# Fitting a nanobody to a mixed surface on a Bacillota glycosyltransferase

A surface that mixes hydrocarbon with charge poses two problems at once: a binder has to cover the nonpolar side chains, and it has to find partners for the polar groups it cuts off from water. This site on a glycosyltransferase from Bacillota is such a surface, with largely nonpolar strands bordered by helices and by loops bearing lysine, aspartate and glutamate.

Target sequence: MKMEKTISKPKILIVHNYYQIPGGEDTVVANETKLLKQKGHEVVFYSRNNSELKDLNLFQKLCLPFTTVFSIKTYREVKEVIKKQNIDIVHVHNTLNLISPSVYYAAFACKVPVVQTIHNFRMLCPAATFYRNGNICEDCTSKGLKCAIKYSCYRQSKLQTIACVVTLKLHRFFGTYKKLNYICLTEFNMLKLLELNKGKKKIIDPEKVFIKPNFINIE

Starting nanobody (VHH) sequence: QVQLVETGGGLVQPGGSLRLSCTASGYTSDLSRLNWVRQAPGKGLEWLSGIRELSGRIYYVDSVKGRFTISRDNAKNTLYLQMNSLQPDDTAVYFCARVFFLIFEIPRAYWGQGTQVTVSS

In silico complex, binder last:
């Protein structure tokens, strides 16, 4: 039976943290937003931009590891948007460094599901690439996230890498990532993401991981 | 292994009331909505009402607002449709459906077998 045409499309809040220098993810977010609107979704946008980091004083920079783990500003603002705009789904692209995983908790508090698009391997590898010094590197999945600090894998900065690692470790511990739905670009990306579960604790719910199809409208 | 089973259909006189039940089991998702849909003889599918599984937010088509009430009992995994002021044109097979919305995909739907409702003197 074909119900798809008779049921209204969910209203989507797109959440993205822009890098200081525009990257390919920004274009993907823009294109996916356009596609969702063409598919009949109402779309609302919430964003932060890492250029804000340039304006931080010393005290704010010292607090950055804590706000990278959980931003009260993002939590309050996203909750307000979800409630006022009657958001049905929160679609997250990037949370680093300003949005933080607090966006997930804003959605949980409002009982709205979260879909996380996986653009890269940053949930497993702070460098996002599984690549270091010309070779494949899987140290963070085989030996532990502290390897990334040793190598300064995030932005070649030990401090920024520590913030990334702490965020990943705490939210893995609290079960944050298990509550999310995931869209992976390929089966390979899905299998790599699921490697998070090979340890002692299930970090990802395998039943909530999906592969993004080529866009085909099947009737 | 998603299963949906409708019960509570039957014959009722015009102006009467009927409560449909749907027991929903198997895989669920916070991206899903439970729905009531009907198909009158020789007609297409007509969506009536839905409830989001995570939030409990409720939706109705305008033509049934005020007459039909959707509700659920999470402890029993049961969805209800209370139908009041029934008329002969409400005669249909009533289906319970779990519709799963994933962004960028055609929604996936899981259907029950349906229960017949007949409104006749």
């Amino acid at each position: 039976m074909k119900m798809e045409k008779t049921i209204s499309k969910p209203k989507i809040l797109i959440v993205h943290n822009y890098y200081q220098i525009p990257g390919g993810e920004d274009t993907v977010v823009a294109n996916e937003t356009k596609l969702l609107k063409q598919k009949g979704h109402e779309v609302v946008f919430y964003s932060r931009n890492n250029s804000e980091l340039k304006d931080l004083n010393l005290f704010q920079k010292l607090c950055l590891p804590f706000t990278t783990v959980f931003s009260i500003k993002t939590y309050r603002e996203v909750k307000e948007v979800i409630k006022k705009q009657n958001i049905d789904i929160v679609h997250v692209h990037n949370t680093l460094n300003l949005i933080s995983p607090s966006v997930y908790y804003a959605a949980f508090a409002c009982k709205v599901p979260v879909v996380q698009t996986i653009h890269n391997f940053r949930m497993l590898c702070p460098a996002a690439t599984f690549y270091r010094n010309g070779n494949i590197c899987e140290d963070c999945t085989s030996k532990g996230l502290k390897c990334a600090i040793k190598y300064s894998c995030y932005r070649q900065s030990k401090l920024q890498t520590i913030a990334c690692v702490v965020t990943l470790k705490l939210h893995r511990f609290f079960g944050t990532y298990k509550k999310l739905n995931y869209i992976c670009l390929t089966e390979f990306n899905m299998l790599k993401l699921l490697e998070l579960n090979k340890g002692k604790k299930k970090i990802i719910d395998p039943e909530k991981v999906f592969i993004k199809p080529n866009f085909i409208n099947i009737e | 292994q998603v299963q949906l089973v409708e019960t509570g259909g039957g014959l009722v006189q015009p102006g009467g009331s009927l409560r449909l039940s749907c027991t929903a089991s198997g895989y669920t998702s916070d991206l899903s909505r439970l729905n009531w849909v009907r198909q009158a003889p020789g007609k297409g599918l007509e969506w009536l009402s839905g409830i989001r599984e995570l939030s409990g937010r409720i939706y109705y088509v305008d033509s049934v607002k005020g007459r039909f009430t959707i509700s659920r009992d999470n402890a029993k995994n049961t969805l209800y449709l209370q139908m009041n002021s029934l008329q002969p044109d409400d005669t249909a097979v009533y289906f319970c459906a779990r519709v799963f919305f994933l962004i960028f995909e055609i929604p996936r739907a899981y259907w029950g077998q349906g229960t017949q409702v007949t409104v006749s003197s």

All structures and binding outcomes here are computed, and only experiments could confirm them. Numbering runs sequentially along each chain and follows no antibody scheme. Each round mutates the best binder so far, called the reference, and compares the variant with it.

## Round 1: I103L

What consequence is I103L predicted to have for binding? Essentially none, so the starting design remains the reference.

In CDR3, I103 lies against target I12, L36, H91, V115 and I183. Leucine keeps most of these neighbors, trading L36 for I89. This mostly nonpolar patch seems to accept either isomer.

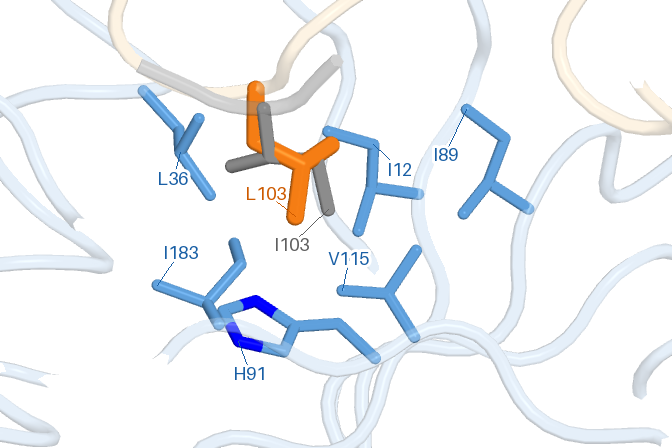
I103L among target I12, L36, I89, H91, V115 and I183, with the old side chain gray, the new one orange and target residues blue. Throughout, dashed lines are the polar contacts of just the one model drawn; only those that persist from model to model count as bonds in the text.

## Round 2: R108I

Does R108I improve predicted binding? No, it makes it worse and is dropped.

R108 in CDR3 has no lasting contact with the target, and the variant cannot be placed reliably. The contacts do not explain this loss.

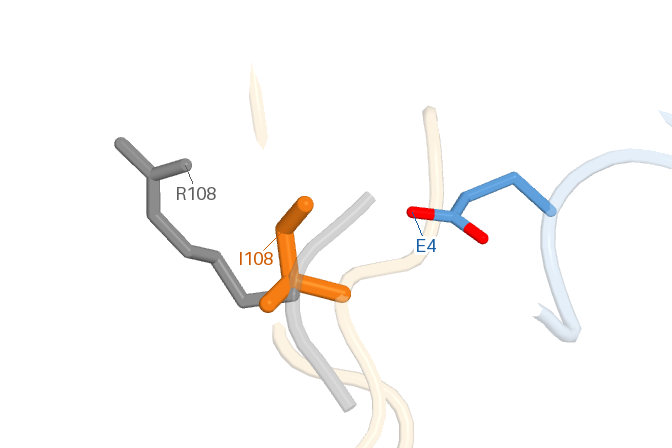
R108I near target E4, with the variant laid onto the earlier design's pose.

## Round 3: F100I+F101Y+E105D

Is F100I+F101Y+E105D expected to bind better than the reference, worse, or the same? Better, and all three CDR3 mutations are carried forward.

F101 touches target I7 and P10. Tyrosine leaves I7, keeps P10, reaches I89 and hydrogen-bonds to H41. Where E105 only grazes target I211 and P213, the shorter aspartate settles against P213. Position 100 has no persistent contact in either form. Because the mutations arrive together, none can take the credit alone.

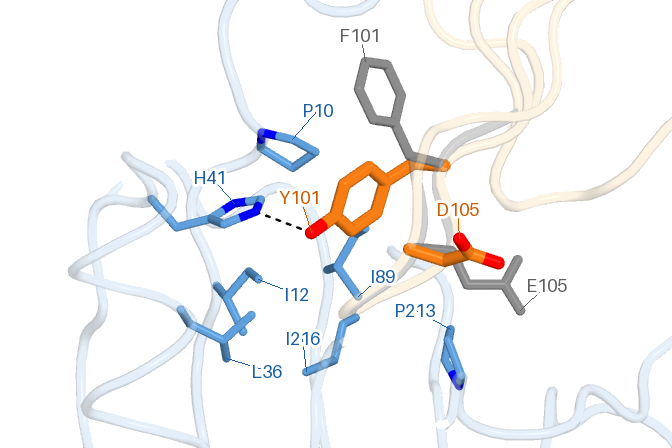
F101Y+E105D with target P10, H41, I89 and P213.

## Round 4: R52W

Which is predicted to bind more tightly, the R52W variant or the reference? The variant, which becomes the new reference.

R52 in CDR2 forms a salt bridge with target D88. Tryptophan hydrogen-bonds to D88 instead and also covers target P10. The indole probably helps by adding nonpolar surface while still offering the carboxylate a donor. The gain comes despite losses elsewhere: binder R57 gives up a hydrogen bond to the backbone of target N86, and binder Y101 no longer rests against target H41 and I89.

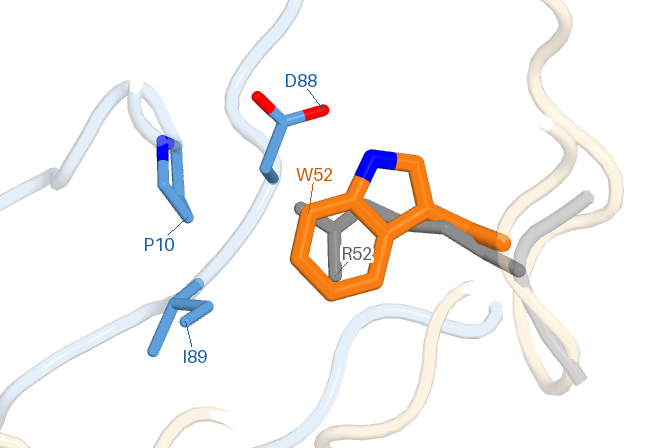
R52W beside target P10, D88 and I89.

## Round 5: I103L

With W52 in place, is the computed effect of I103L on affinity positive, negative, or null? Null, so I103 stays.

Isoleucine here touches target H91 and V115, and leucine adds I12 and I183. Touching more residues need not improve a design.

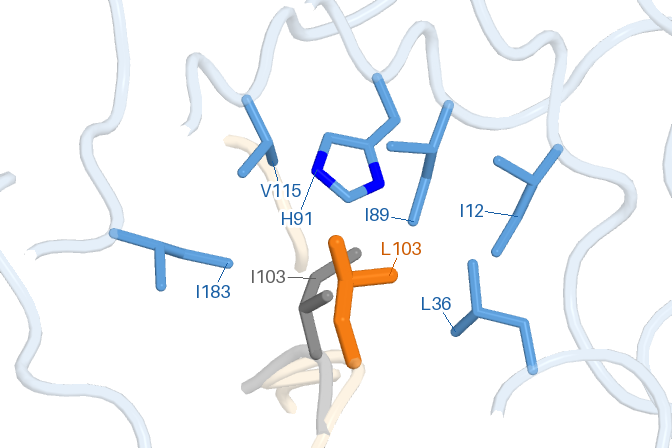
I103L with target I12, H91, V115 and I183.

## Round 6: R108I

What does R108I do to the predicted binding of the present reference? It leaves it about unchanged and is not kept.

Neither side chain holds onto the target. Elsewhere, binder F104 gains target K212 while binder D105 loses target P213. The contrast with round 2 suggests that a mutation's cost depends on the rest of the binder.

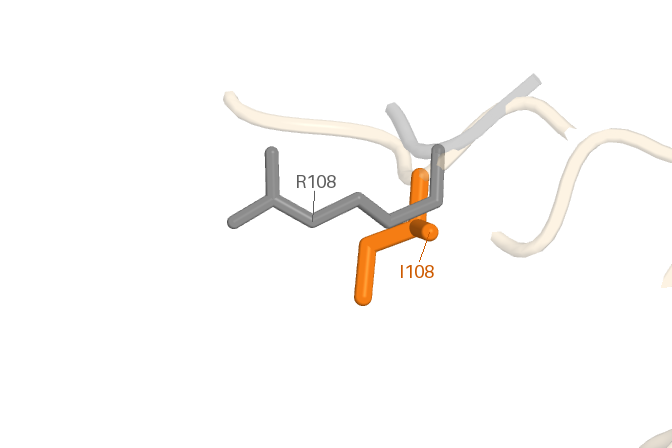
R108I, with no target residue near enough to draw.

## Round 7: N35H+W52N+R57F

Does N35H+W52N+R57F improve binding in the model? No, it makes it far worse, and the reference stands.

In the reference, binder N35 touches target M3, while W52 and R57 both engage target D88, by a hydrogen bond and a salt bridge respectively. R57 also hydrogen-bonds to the backbone of target I87. The variant has no dependable placement. Removing both the indole and the positive charge from around D88 is a plausible cause, though the three effects cannot be separated.

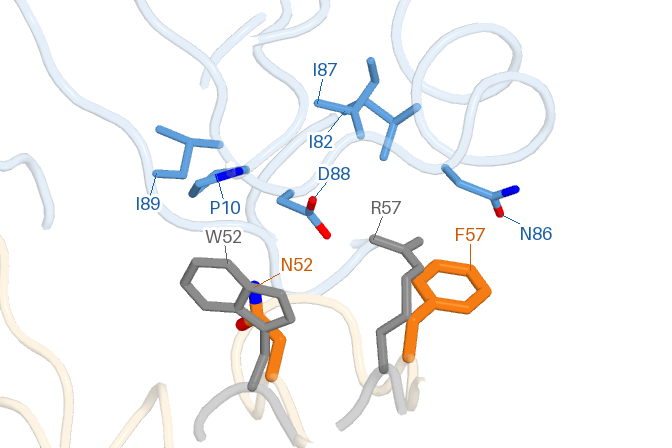
W52N+R57F near target P10, N86, I87 and D88, with the variant laid onto the earlier design's pose.

## Round 8: I103W

Is predicted binding better, worse, or the same with I103W? The same, and isoleucine is retained.

Tryptophan keeps target H91, leaves V115 and reaches E32, L36 and I183, while binder F104 loses I183. Since F104 already serves that area, the larger ring may mostly redistribute contact between neighbors.

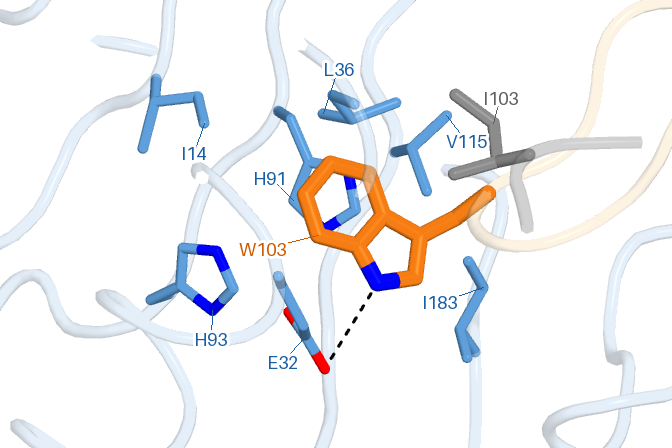
I103W among target E32, L36, H91, V115 and I183.

## Round 9: S55D

Between the S55D variant and the reference, which is expected to hold the target more tightly? The reference, by a wide margin, so S55 stays.

S55 in CDR2 shares a backbone-to-backbone hydrogen bond with target K111. An aspartate near a lysine might look attractive, yet no trustworthy bound arrangement emerges. A larger, charged side chain may interfere with the close approach of the two backbones.

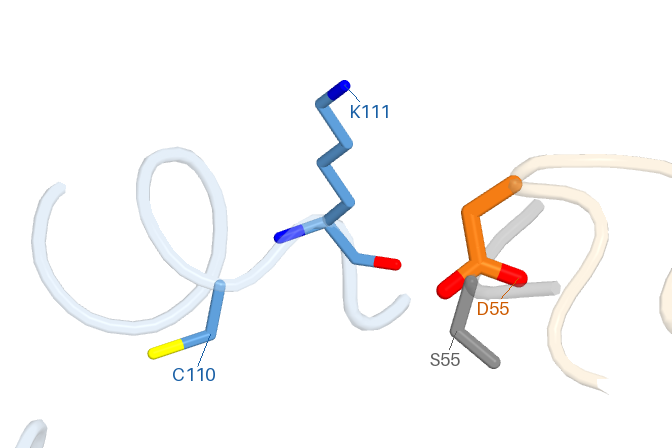
S55D beside target C110 and K111.

## Round 10: Y101F

Is the effect of Y101F on predicted affinity positive, negative, or null? Positive, and this return to the starting residue joins the reference.

By now Y101 lies against target P10 alone. Phenylalanine keeps P10 and recovers I7, so a ring without a hydroxyl seems better suited to these nonpolar neighbors. Round 3's gain may therefore have come from its other mutations, although tyrosine's contacts have changed since then.

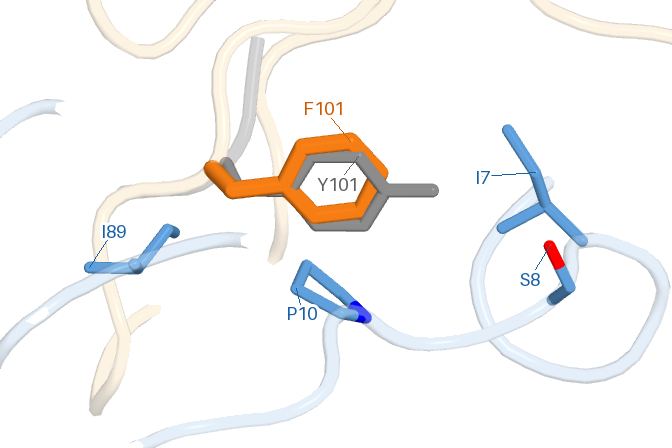
Y101F with target I7, S8, P10 and I89.

## Round 11: L31Y

What consequence does L31Y have for modelled binding? Binding becomes much weaker, and the mutation is discarded.

L31 in CDR1 nestles among target I89, P113, V115 and N181. Tyrosine loses V115, and binder L102 parts from target F210. The long, polar-tipped ring probably fits this space poorly, with effects that reach CDR3.

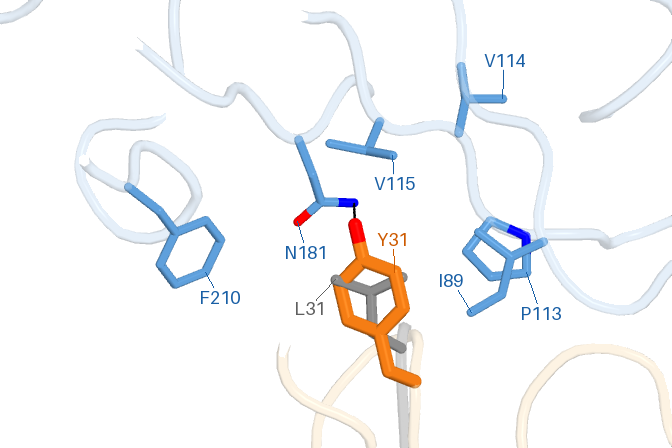
L31Y among target I89, P113, V115, N181 and F210.

## Round 12: W52R

Is W52R predicted to improve binding? No, it makes it far worse, so W52 remains.

Tryptophan spans target P10, D88 and I89 and hydrogen-bonds to D88. Arginine touches only D88, without its earlier salt bridge. Binder R57 regains its bond to the backbone of target N86, but binder S55 loses its bond to target K111, and binder Y59 no longer leans on D88. Together with round 4, this suggests that the indole helps seat the whole of CDR2.

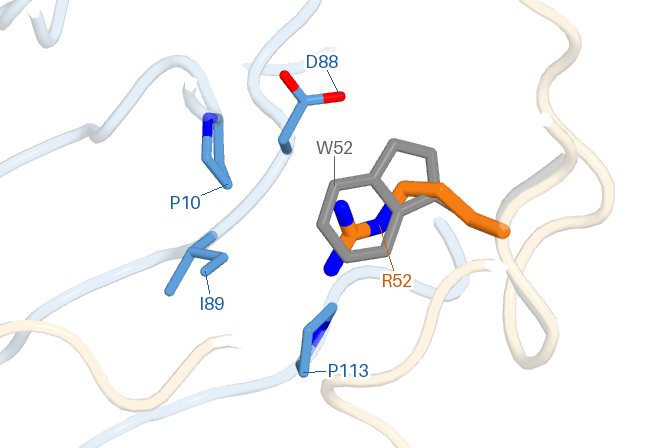
W52R with target P10, D88, I89 and P113.

## Round 13: L31I+F101M+L102Y

Does L31I+F101M+L102Y come out better, worse, or the same in computed binding? The same, and none of the three is kept.

Binder I31 loses target V115, while M101 preserves the contacts with target I7 and P10. Position 102 moves from target F210 to the patch of I12, L36, H41, I89, H91 and V115, where tyrosine hydrogen-bonds to H91. Binder I103 and F104 pick up F210, with F104 leaving target E32, L36 and H91. Gains and losses in this rearranged CDR3 may roughly cancel.

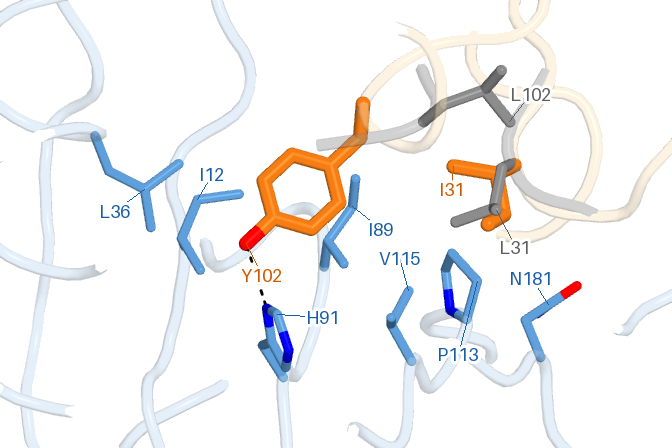
L31I+L102Y with target I12, L36, I89, H91, P113 and V115.

## Round 14: S55T+F104G+D105E

Which binds more tightly in the prediction, S55T+F104G+D105E or the reference? The reference does, by far, and it stays.

Binder F104 covers target E32, L35, L36, H91 and I183, whereas glycine merely brushes L36. Binder T55 lacks the backbone bond to target K111, and E105 only skims target I211 and P213. Binder L31 and L54 also shed contacts, though I106 gains target E4. Losing the ring and the backbone bond could each be costly, but their shares are unknown.

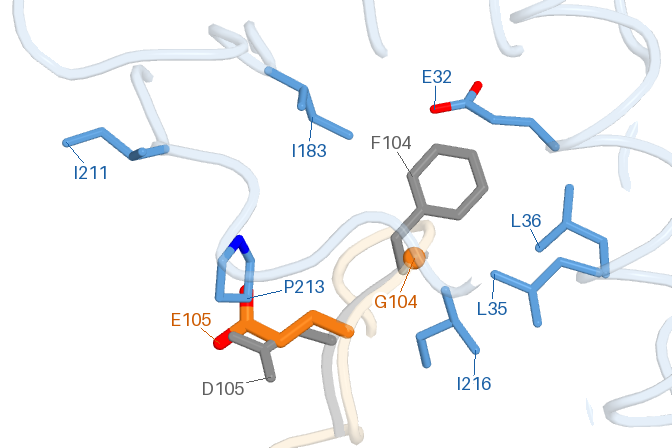
F104G+D105E with target E32, L35, L36, I183, I211 and P213.

## Round 15: S55I

Is S55I expected to have a positive, negative, or null effect on affinity? Strongly negative, so serine is retained.

Isoleucine touches target V112 and P113 as well as K111, but the backbone hydrogen bond to K111 disappears. Binder L54 loses V112, and binder L31 loses target N181. The branched side chain appears to gain its contacts by unseating its neighbors.

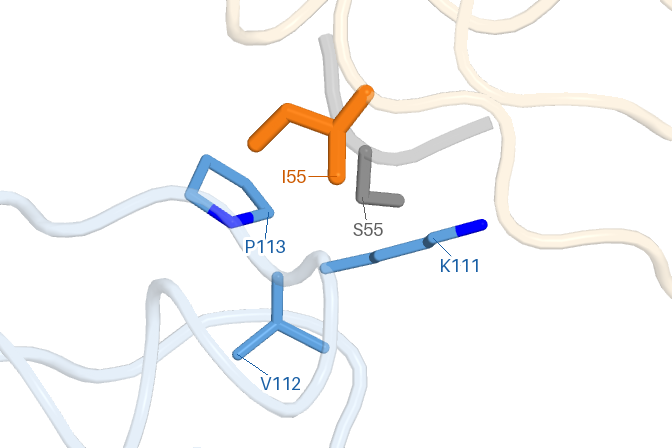
S55I by target K111, V112 and P113, with the old binder laid onto the new pose.

## Round 16: D30L

What happens to predicted binding with D30L? It becomes much weaker, and D30 stays.

D30 in CDR1 rests on target P113, hydrogen-bonds to N181 and forms a salt bridge with K208. Leucine is similarly branched but can make neither polar interaction, which probably explains why the variant finds no reliable position on the target.

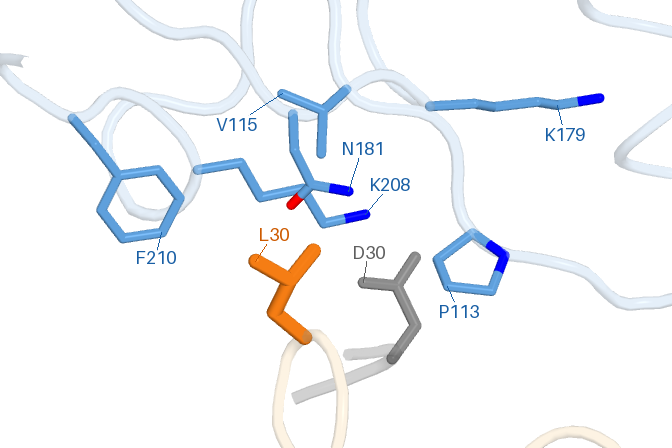
D30L near target P113, N181 and K208.

## Round 17: S55D

With F101 restored, does S55D improve computed binding? No, it again makes it far worse and is dropped.

This time the complex can be modelled. Aspartate still touches target K111 but lacks serine's backbone bond, while binder R57 and Y59 lose close contact with target N86 and D88, respectively. Threonine, isoleucine and aspartate variants all lack that bond, suggesting that small size matters more here than complementary charge.

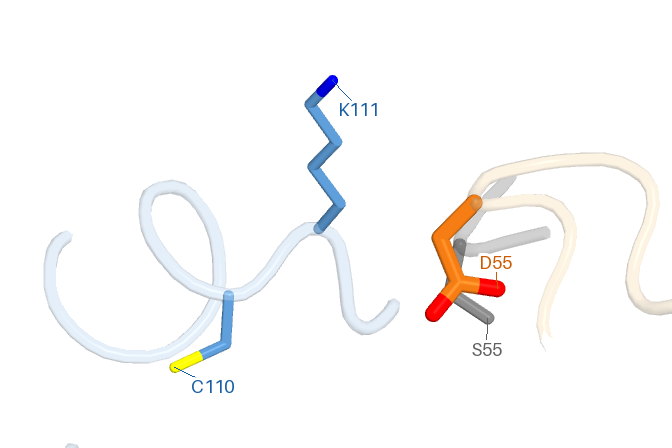
S55D next to target C110 and K111.

## Round 18: D30Y+R33S+F104H

Is D30Y+R33S+F104H predicted to be better than the reference at binding, worse, or the same? Far worse, and the reference is unchanged.

The binder sits differently on the target. Its Y30 meets target V115, I183 and F210, giving up aspartate's links to N181 and K208. Binder R33 hydrogen-bonds to both the backbone and side chain of target S8, whereas S33 holds nothing steadily. Binder H104 keeps only target L35. Several anchors go at once, so no single mutation can be blamed.

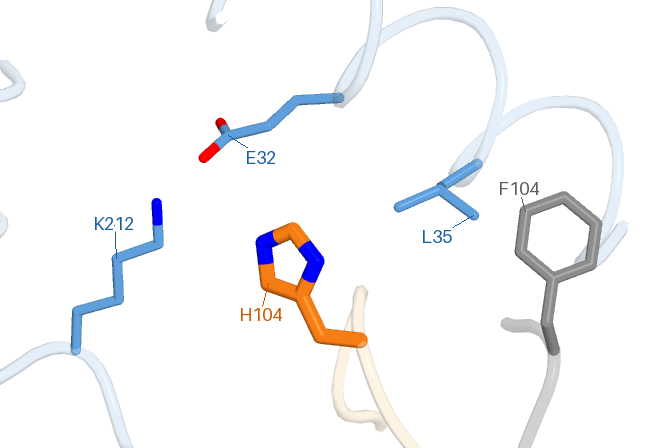
F104H near target E32, L35 and K212, with the old binder laid onto the new pose.

## The resulting design: R52W+F100I+E105D

The best design overall is the reference set in round 10. It differs from the start by R52W+F100I+E105D and is predicted to bind far better, with a confidently modelled interface.

Final sequence: QVQLVETGGGLVQPGGSLRLSCTASGYTSDLSRLNWVRQAPGKGLEWLSGIWELSGRIYYVDSVKGRFTISRDNAKNTLYLQMNSLQPDDTAVYFCARVIFLIFDIPRAYWGQGTQVTVSS

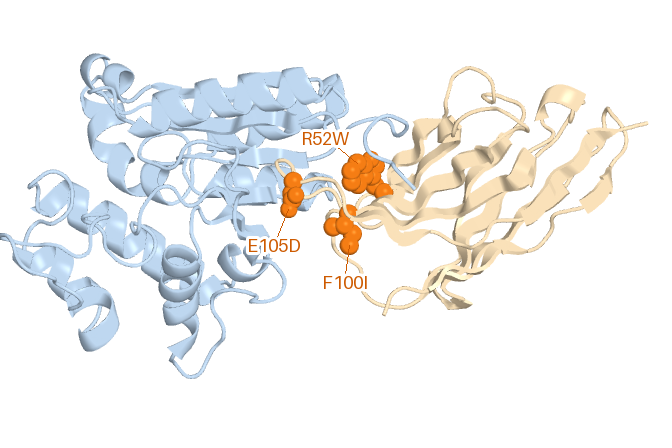
The whole final complex, with the target pale blue, the binder pale orange and the side chains of R52W+F100I+E105D as orange spheres.

## What this target wants from a binder

The predictions favor nonpolar contact framed by well-placed polar links. In CDR2, they favor tryptophan at 52, covering target P10 and I89 and joining binder R57 and Y59 around target D88. At 55 they favor a small serine, whose backbone bonds to target K111. In CDR1, they favor aspartate at 30 for target N181 and K208, and an aliphatic residue such as leucine at 31. Binder R33 bonds to target S8, though its contribution is never isolated.

In CDR3, phenylalanine is preferred to tyrosine at 101, against target I7 and P10. Position 103 accepts isoleucine, leucine or tryptophan about equally. Binder F104 spans target E32, L35, L36, H91 and I183 and seems worth keeping, although it is replaced only alongside other mutations. The separate value of I100 and D105 is likewise unresolved. Binder framework residues L45, W47, F95 and W111 hold the target's N-terminal segment but are untested.

The predictions argue against a larger or charged residue at 55, tyrosine at 31, removing the carboxylate at 30, and giving up the indole at 52.